# Mutating a minibinder against a phosphotyrosine protein phosphatase I domain-containing protein

The target was a phosphotyrosine protein phosphatase I domain-containing protein from an Omnitrophica bacterium.

Target sequence: MKENIFEKSKPRILILCSHNSVRSQLAEAVFRYLGKGKIEVKSAGINPCGVNPYVYKVLEEVGISSGGLYSKSVTEFINRKFDYVITVCDRADKSCPVFSGKYRKIHYPLSDPGEAQDQEIDALSAFRNTRNIIKALAIEFLGLELKKANLKCPFCGVIQEIDIPQDRRFAFYKCPHCQKRISPSKESCCVICGFSDKICPEFYKQTIEKFLREEA

Starting binder sequence: GERERRLREAYDALADVFMDLEQRGDRDQSAASAVFAEAYRQFGDEFVEFVRREGNPSFLEVVLELLAALLQ

However plausible, the structures and binding effects described here were computed, not measured.

1. The first mutant was Ser58→Tyr + Phe59→Leu, in binder helix 4, where the serine had rested on target Ala171 and the phenylalanine on target Phe172. The calculation strongly disfavored it relative to the starting design, which remained the reference. Tyr58 reached target Phe170, Ala171 and Cys190, and Leu59 still met Phe172, but binder Gln23 lost its packing on target Lys174. The bulky tyrosine may have displaced the binder, although the leucine could also have contributed.

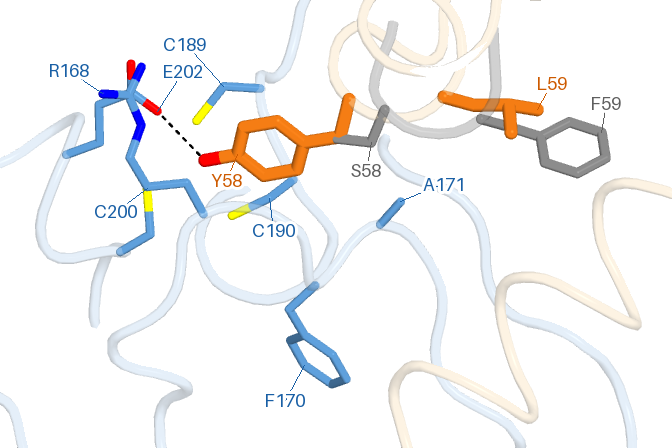
Ser58→Tyr + Phe59→Leu near target Phe170, Ala171 and Cys190, with old side chains gray, new ones orange and target residues blue. Throughout, dashed lines are the polar contacts of just the one model drawn; the text counts only contacts that most of the models share.

2. Phe18→Leu + Arg53→Lys changed a helix 1 ring that grazed target Ala171 and Phe172, and a helix 3 residue whose backbone hydrogen-bonded to target Lys186. The pair was predicted to be beneficial and became the reference. Leu18 packed against target Phe172, Lys53 only brushed Lys186, and the backbone of binder Glu22 gained a hydrogen bond to target Arg168. The smaller leucine perhaps let helix 1 settle closer, but neither mutation was tested alone.

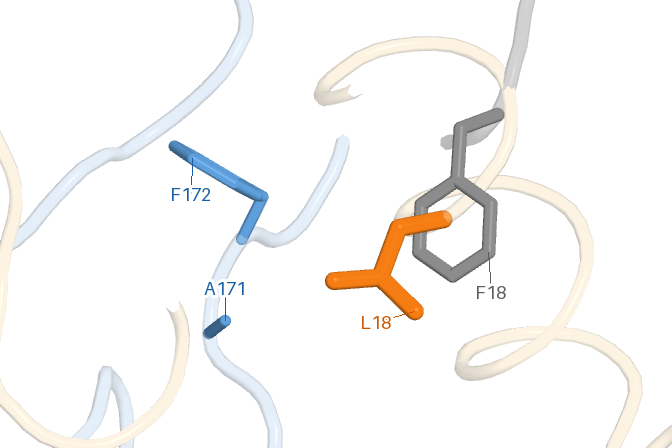
Phe18→Leu beside target Ala171 and Phe172.

3. Next came Glu22→Gln + Glu54→Gln. Glu22, in helix 1, lay against target Phe170 and Ala171 and hydrogen-bonded to Arg168 and the Ala171 backbone; Glu54, in helix 3, had no lasting contact. The calculation favored this mutant, and both mutations joined the reference. Gln22 kept those bonds and added one to the backbone of target Arg169. Binder Gly55 and Pro57 engaged target Glu187, while binder Leu18 left target Phe172. Unlike glutamate, a glutamine side chain can donate hydrogen bonds to backbone carbonyls, which probably suited this target loop, though removing negative charge at position 54 may also have helped.

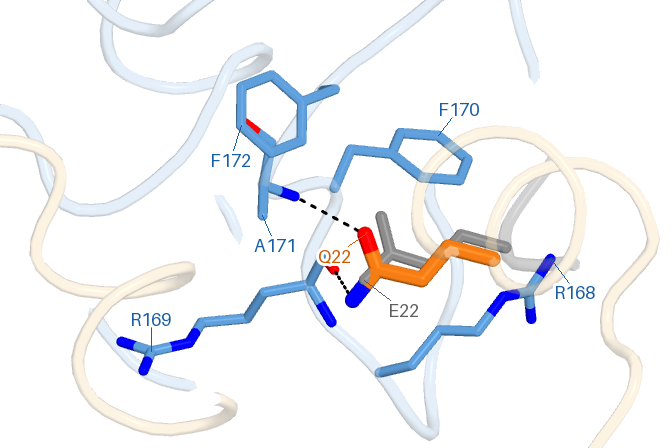
Glu22→Gln alongside target Arg168, Arg169, Phe170 and Ala171.

4. In Gly55→Gln + Ser58→Val, the loop glycine had shared a backbone hydrogen bond with target Glu187. The serine, besides touching target Ala171, by now hydrogen-bonded to target Arg169 and the Cys189 backbone. The mutant was predicted to be damaging. Gln55 merely grazed target Lys186, while Val58 packed against target Arg169, Ala171 and Cys190. Binder Gln22 lost its bonds to the target backbone, suggesting that replacing the serine hydroxyl with a branched, nonpolar group disturbed the neighboring network.

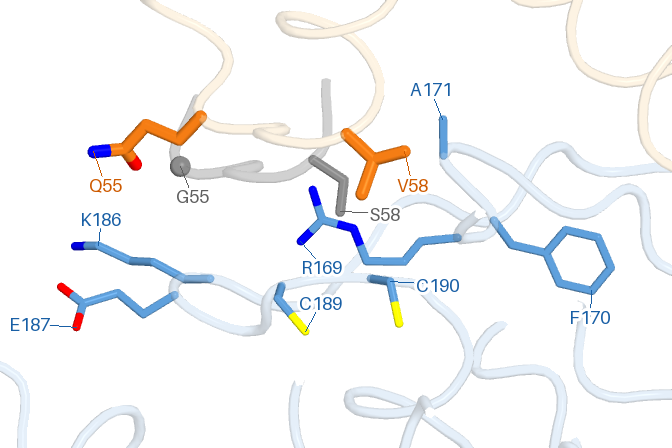
Gly55→Gln + Ser58→Val near target Arg169, Ala171, Lys186, Glu187 and Cys189.

5. Gln22→Tyr + Glu61→Gln altered the amide bonded to the backbone of target Arg169 and Ala171, and a helix 4 carboxylate salt-bridged to Arg169. It was disfavored by the calculation. Tyr22 lay against target Arg168, Arg169 and Phe170 without hydrogen bonding, and Gln61 kept only a hydrogen bond to Arg169. Binder Arg27 also approached the like-charged target Arg168. Aromatic packing apparently could not repay the lost polar interactions.

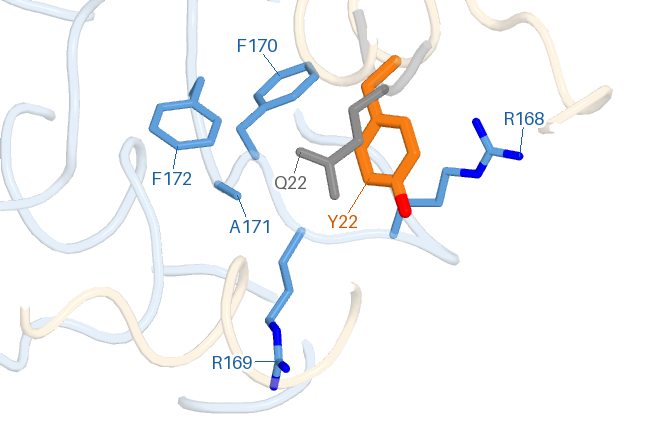
Gln22→Tyr beside target Arg168, Arg169 and Phe170.

6. Glu2→Ser + Gly55→Gln combined a helix 1 position lacking steady contact with the glycine bonded to target Glu187. The predicted effect was neutral, so the reference stood. Gln55 preserved the backbone bond, added another hydrogen bond to Glu187 and leaned on target Lys186. The loop evidently had room for a side chain, pointing to valine as the likelier problem in mutant 4.

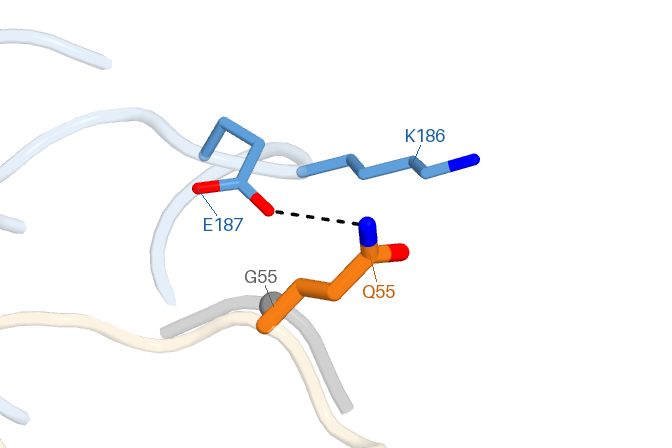
Gly55→Gln with target Lys186 and Glu187.

7. Arg6→Glu + Gly55→Gln paired the same loop mutation with a charge reversal at a helix 1 site that had no stable target partner. This was predicted to be tolerated, without gain. Gln55 touched target Lys186 and hydrogen-bonded to Glu187, although the backbone-to-backbone bond was absent. Such polar contacts compete with water and may have been worth little.

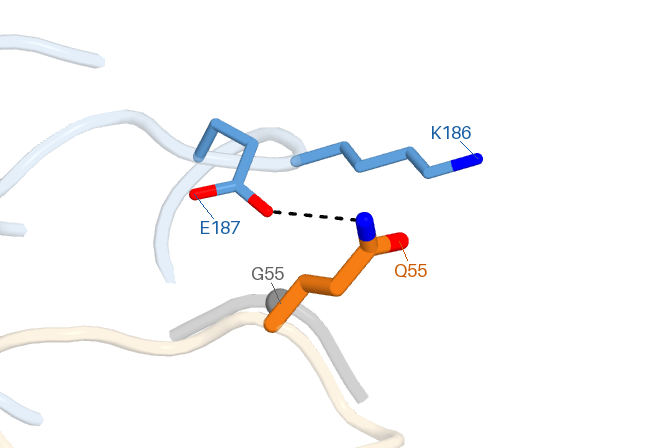
Gly55→Gln next to target Lys186 and Glu187.

8. Glu38→Ala + Ser58→Val replaced a helix 2 glutamate with no persistent contact and the serine bonded to target Arg169 and Cys189. The calculation disfavored the pair. Val58 offered only packing, on target Arg169, Ala171 and Cys190, and binder Gln22 again let go of the target backbone and Phe170. Since position 38 stayed out of contact, valine was the probable cause.

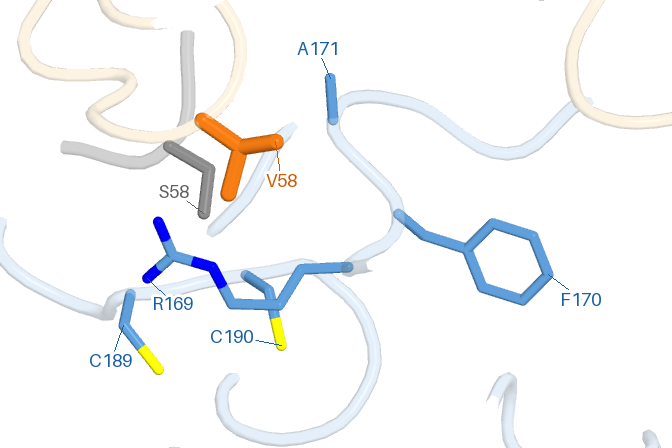
Ser58→Val among target Arg169, Ala171, Cys189 and Cys190.

9. Arg6→Glu + Ser58→Val changed the non-contacting arginine and the serine seated on target Ala171. A deleterious effect was predicted. Val58 packed as before, while binder Gln22 and Gly55 both lost hydrogen bonds to the target backbone. Arg6→Glu had been tolerated in mutant 7, which again implicated valine.

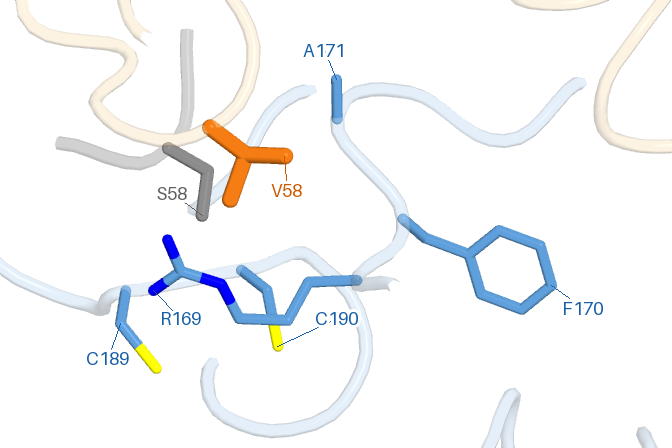
Ser58→Val facing target Arg169, Ala171 and Cys190.

10. In Met19→Arg + Pro57→Glu, the helix 1 methionine had nestled among target Phe172, Tyr173, Lys174 and Arg181, and the proline opening helix 4 had touched target Glu187 and Ser188. The mutant was predicted to be severely damaging. No reliable bound arrangement emerged, so contacts could not explain the result. Plausibly, arginine was repelled by target Lys174 and Arg181, and glutamate by target Glu187.

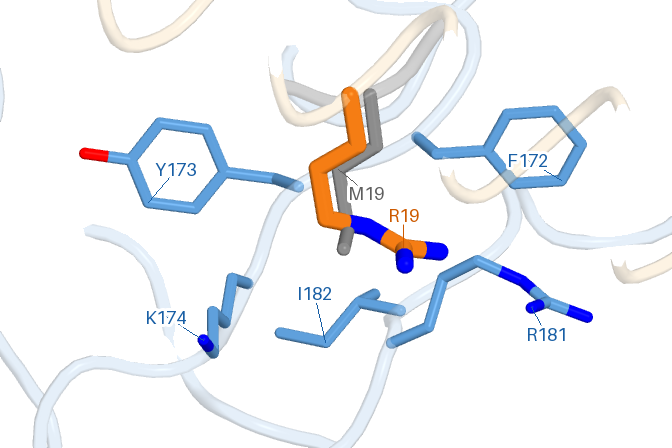
Met19→Arg, overlaid on the reference pose, with target Phe172, Tyr173, Lys174 and Arg181.

11. Ala15→Trp + Ser58→Tyr enlarged a helix 1 alanine touching target Phe172 and Arg181, and the serine bonded to target Arg169 and Cys189. The calculation disfavored this combination. Trp15 extended to target Tyr173 and Lys174, and Tyr58 lay on target Arg169, Ala171 and Phe172 without the serine's bonds. Despite gains elsewhere, binder Met19 lost target Arg181, and binder Tyr11 lost target Phe172. The large rings seemed to make contacts at their neighbors' expense.

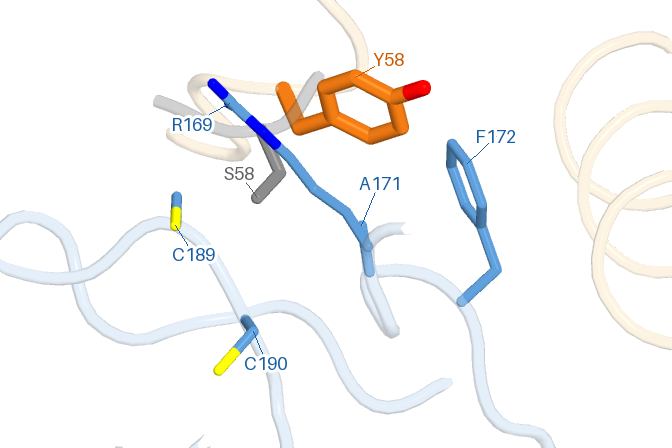
Ser58→Tyr near target Arg169, Ala171 and Phe172.

12. Arg27→Lys + Phe59→Tyr involved a loop arginine salt-bridged to target Asp167 and the ring resting on target Phe172. The exchange was predicted to be neutral and was not kept. Both contacts survived, presumably because lysine retained the positive charge and tyrosine the aromatic face.

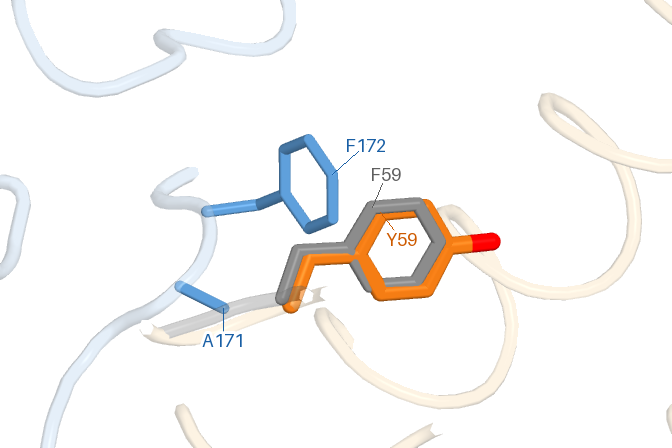
Phe59→Tyr beside target Ala171 and Phe172.

13. Arg27→Lys + Ser58→Val changed the partner of target Asp167 and the hydroxyl-bearing partner of target Arg169 and Cys189. It was predicted to be deleterious. Lys27 held the salt bridge, but Val58 made no hydrogen bonds, and binder Gln22 and Gly55 lost theirs to the backbones of target Arg169 and Glu187, respectively. With lysine tolerated in mutant 12, valine was most likely responsible.

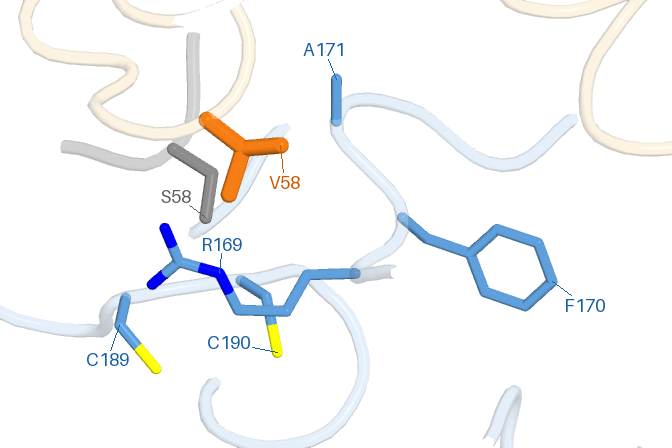
Ser58→Val with target Arg169, Ala171, Cys189 and Cys190.

14. In Gln23→Glu + Ser58→Tyr, the helix 1 glutamine had packed against target Tyr173 and Lys174 and bonded to the Lys174 backbone, while the serine had linked target Arg169 and Cys189. The calculation heavily disfavored the mutant. Glu23 scarcely reached Lys174 despite its opposite charge, and Tyr58 only packed on target Arg169 and Ala171. Binder Met19 and Gln22 also lost contacts. Losing the amide donor may have compounded crowding at position 58.

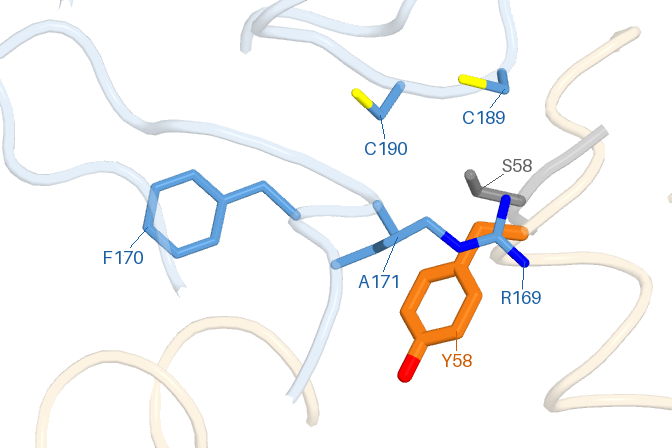
Ser58→Tyr alongside target Arg169, Phe170, Ala171 and Cys189.

15. Met19→Trp + Gly25→Asp replaced the methionine lying between target Phe172 and Arg181 and a loop glycine skimming target Arg168. The prediction was strongly deleterious. Asp25 formed a salt bridge with Arg168, but Trp19 missed Arg181, and binder Gln22 and Gln23 lost hydrogen bonds to target Arg168 and Lys174, respectively. The rigid indole may have shifted helix 1, or the loop may have needed glycine's flexibility.

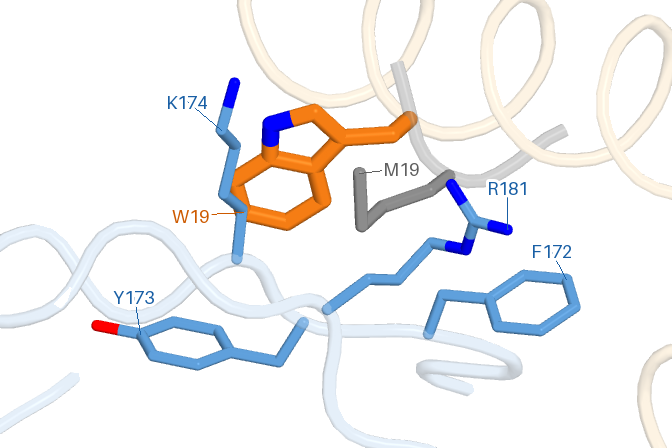
Met19→Trp among target Phe172, Tyr173, Lys174 and Arg181.

16. Asp12→Ala + Arg27→Lys altered salt bridges from helix 1 to target Arg181 and from the following loop to target Asp167. Predicted to be neutral, it left the reference unchanged. Lys27 kept its bridge, Ala12 hardly met Arg181, and binder Ser58 lost its bond to target Arg169. Both lost interactions appeared dispensable, the first perhaps because binder Asp16 also paired with Arg181.

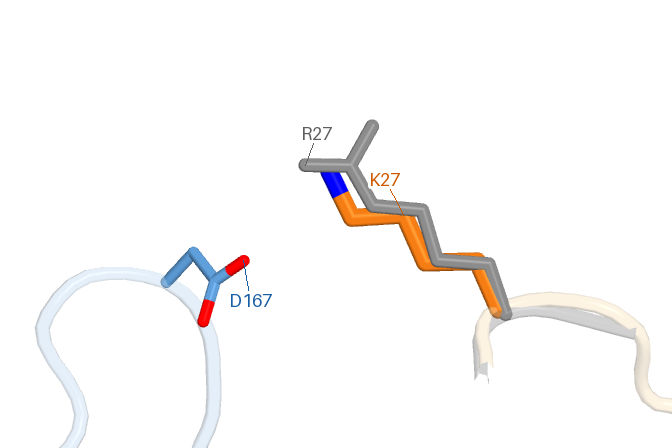
Arg27→Lys opposite target Asp167.

The best design by prediction was mutant 3, carrying Phe18→Leu + Glu22→Gln + Arg53→Lys + Glu54→Gln relative to the start.

Final binder sequence: GERERRLREAYDALADVLMDLQQRGDRDQSAASAVFAEAYRQFGDEFVEFVRKQGNPSFLEVVLELLAALLQ

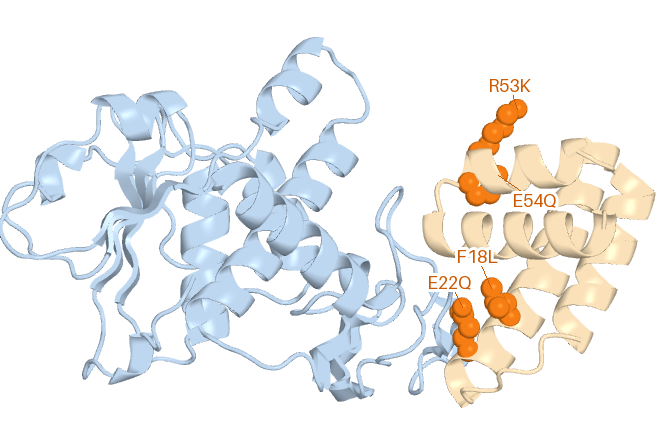
The final complex, with the target pale blue, the binder pale orange and side chains that differ from the start as orange spheres.

The predictions favored a binder that covered target Phe172 with nonpolar and aromatic side chains, supplied by Tyr11, Ala15, Met19 and Phe59, with tyrosine also accepted at 59. Around this patch, they favored neutral polar groups bonded to the target backbone: binder Gln22 to target Arg169 and Ala171, binder Gln23 to target Lys174, binder Asn56 to target Ala171, and the small binder Ser58 to target Cys189. Complementary charges completed the modelled interface, with binder Asp16, Glu61 and Arg27 (or lysine) facing target Arg181, Arg169 and Asp167, respectively. Binder positions 12 and 55 accepted the mutations tried.

The predictions argued most consistently against valine or tyrosine at binder position 58. Less certainly, since each came with another suspect mutation, they argued against tryptophan at 15, arginine or tryptophan at 19, tyrosine at 22 and glutamate at 23. Added bulk was disfavored whenever it came with the loss of the hydrogen bonds made by binder Gln22.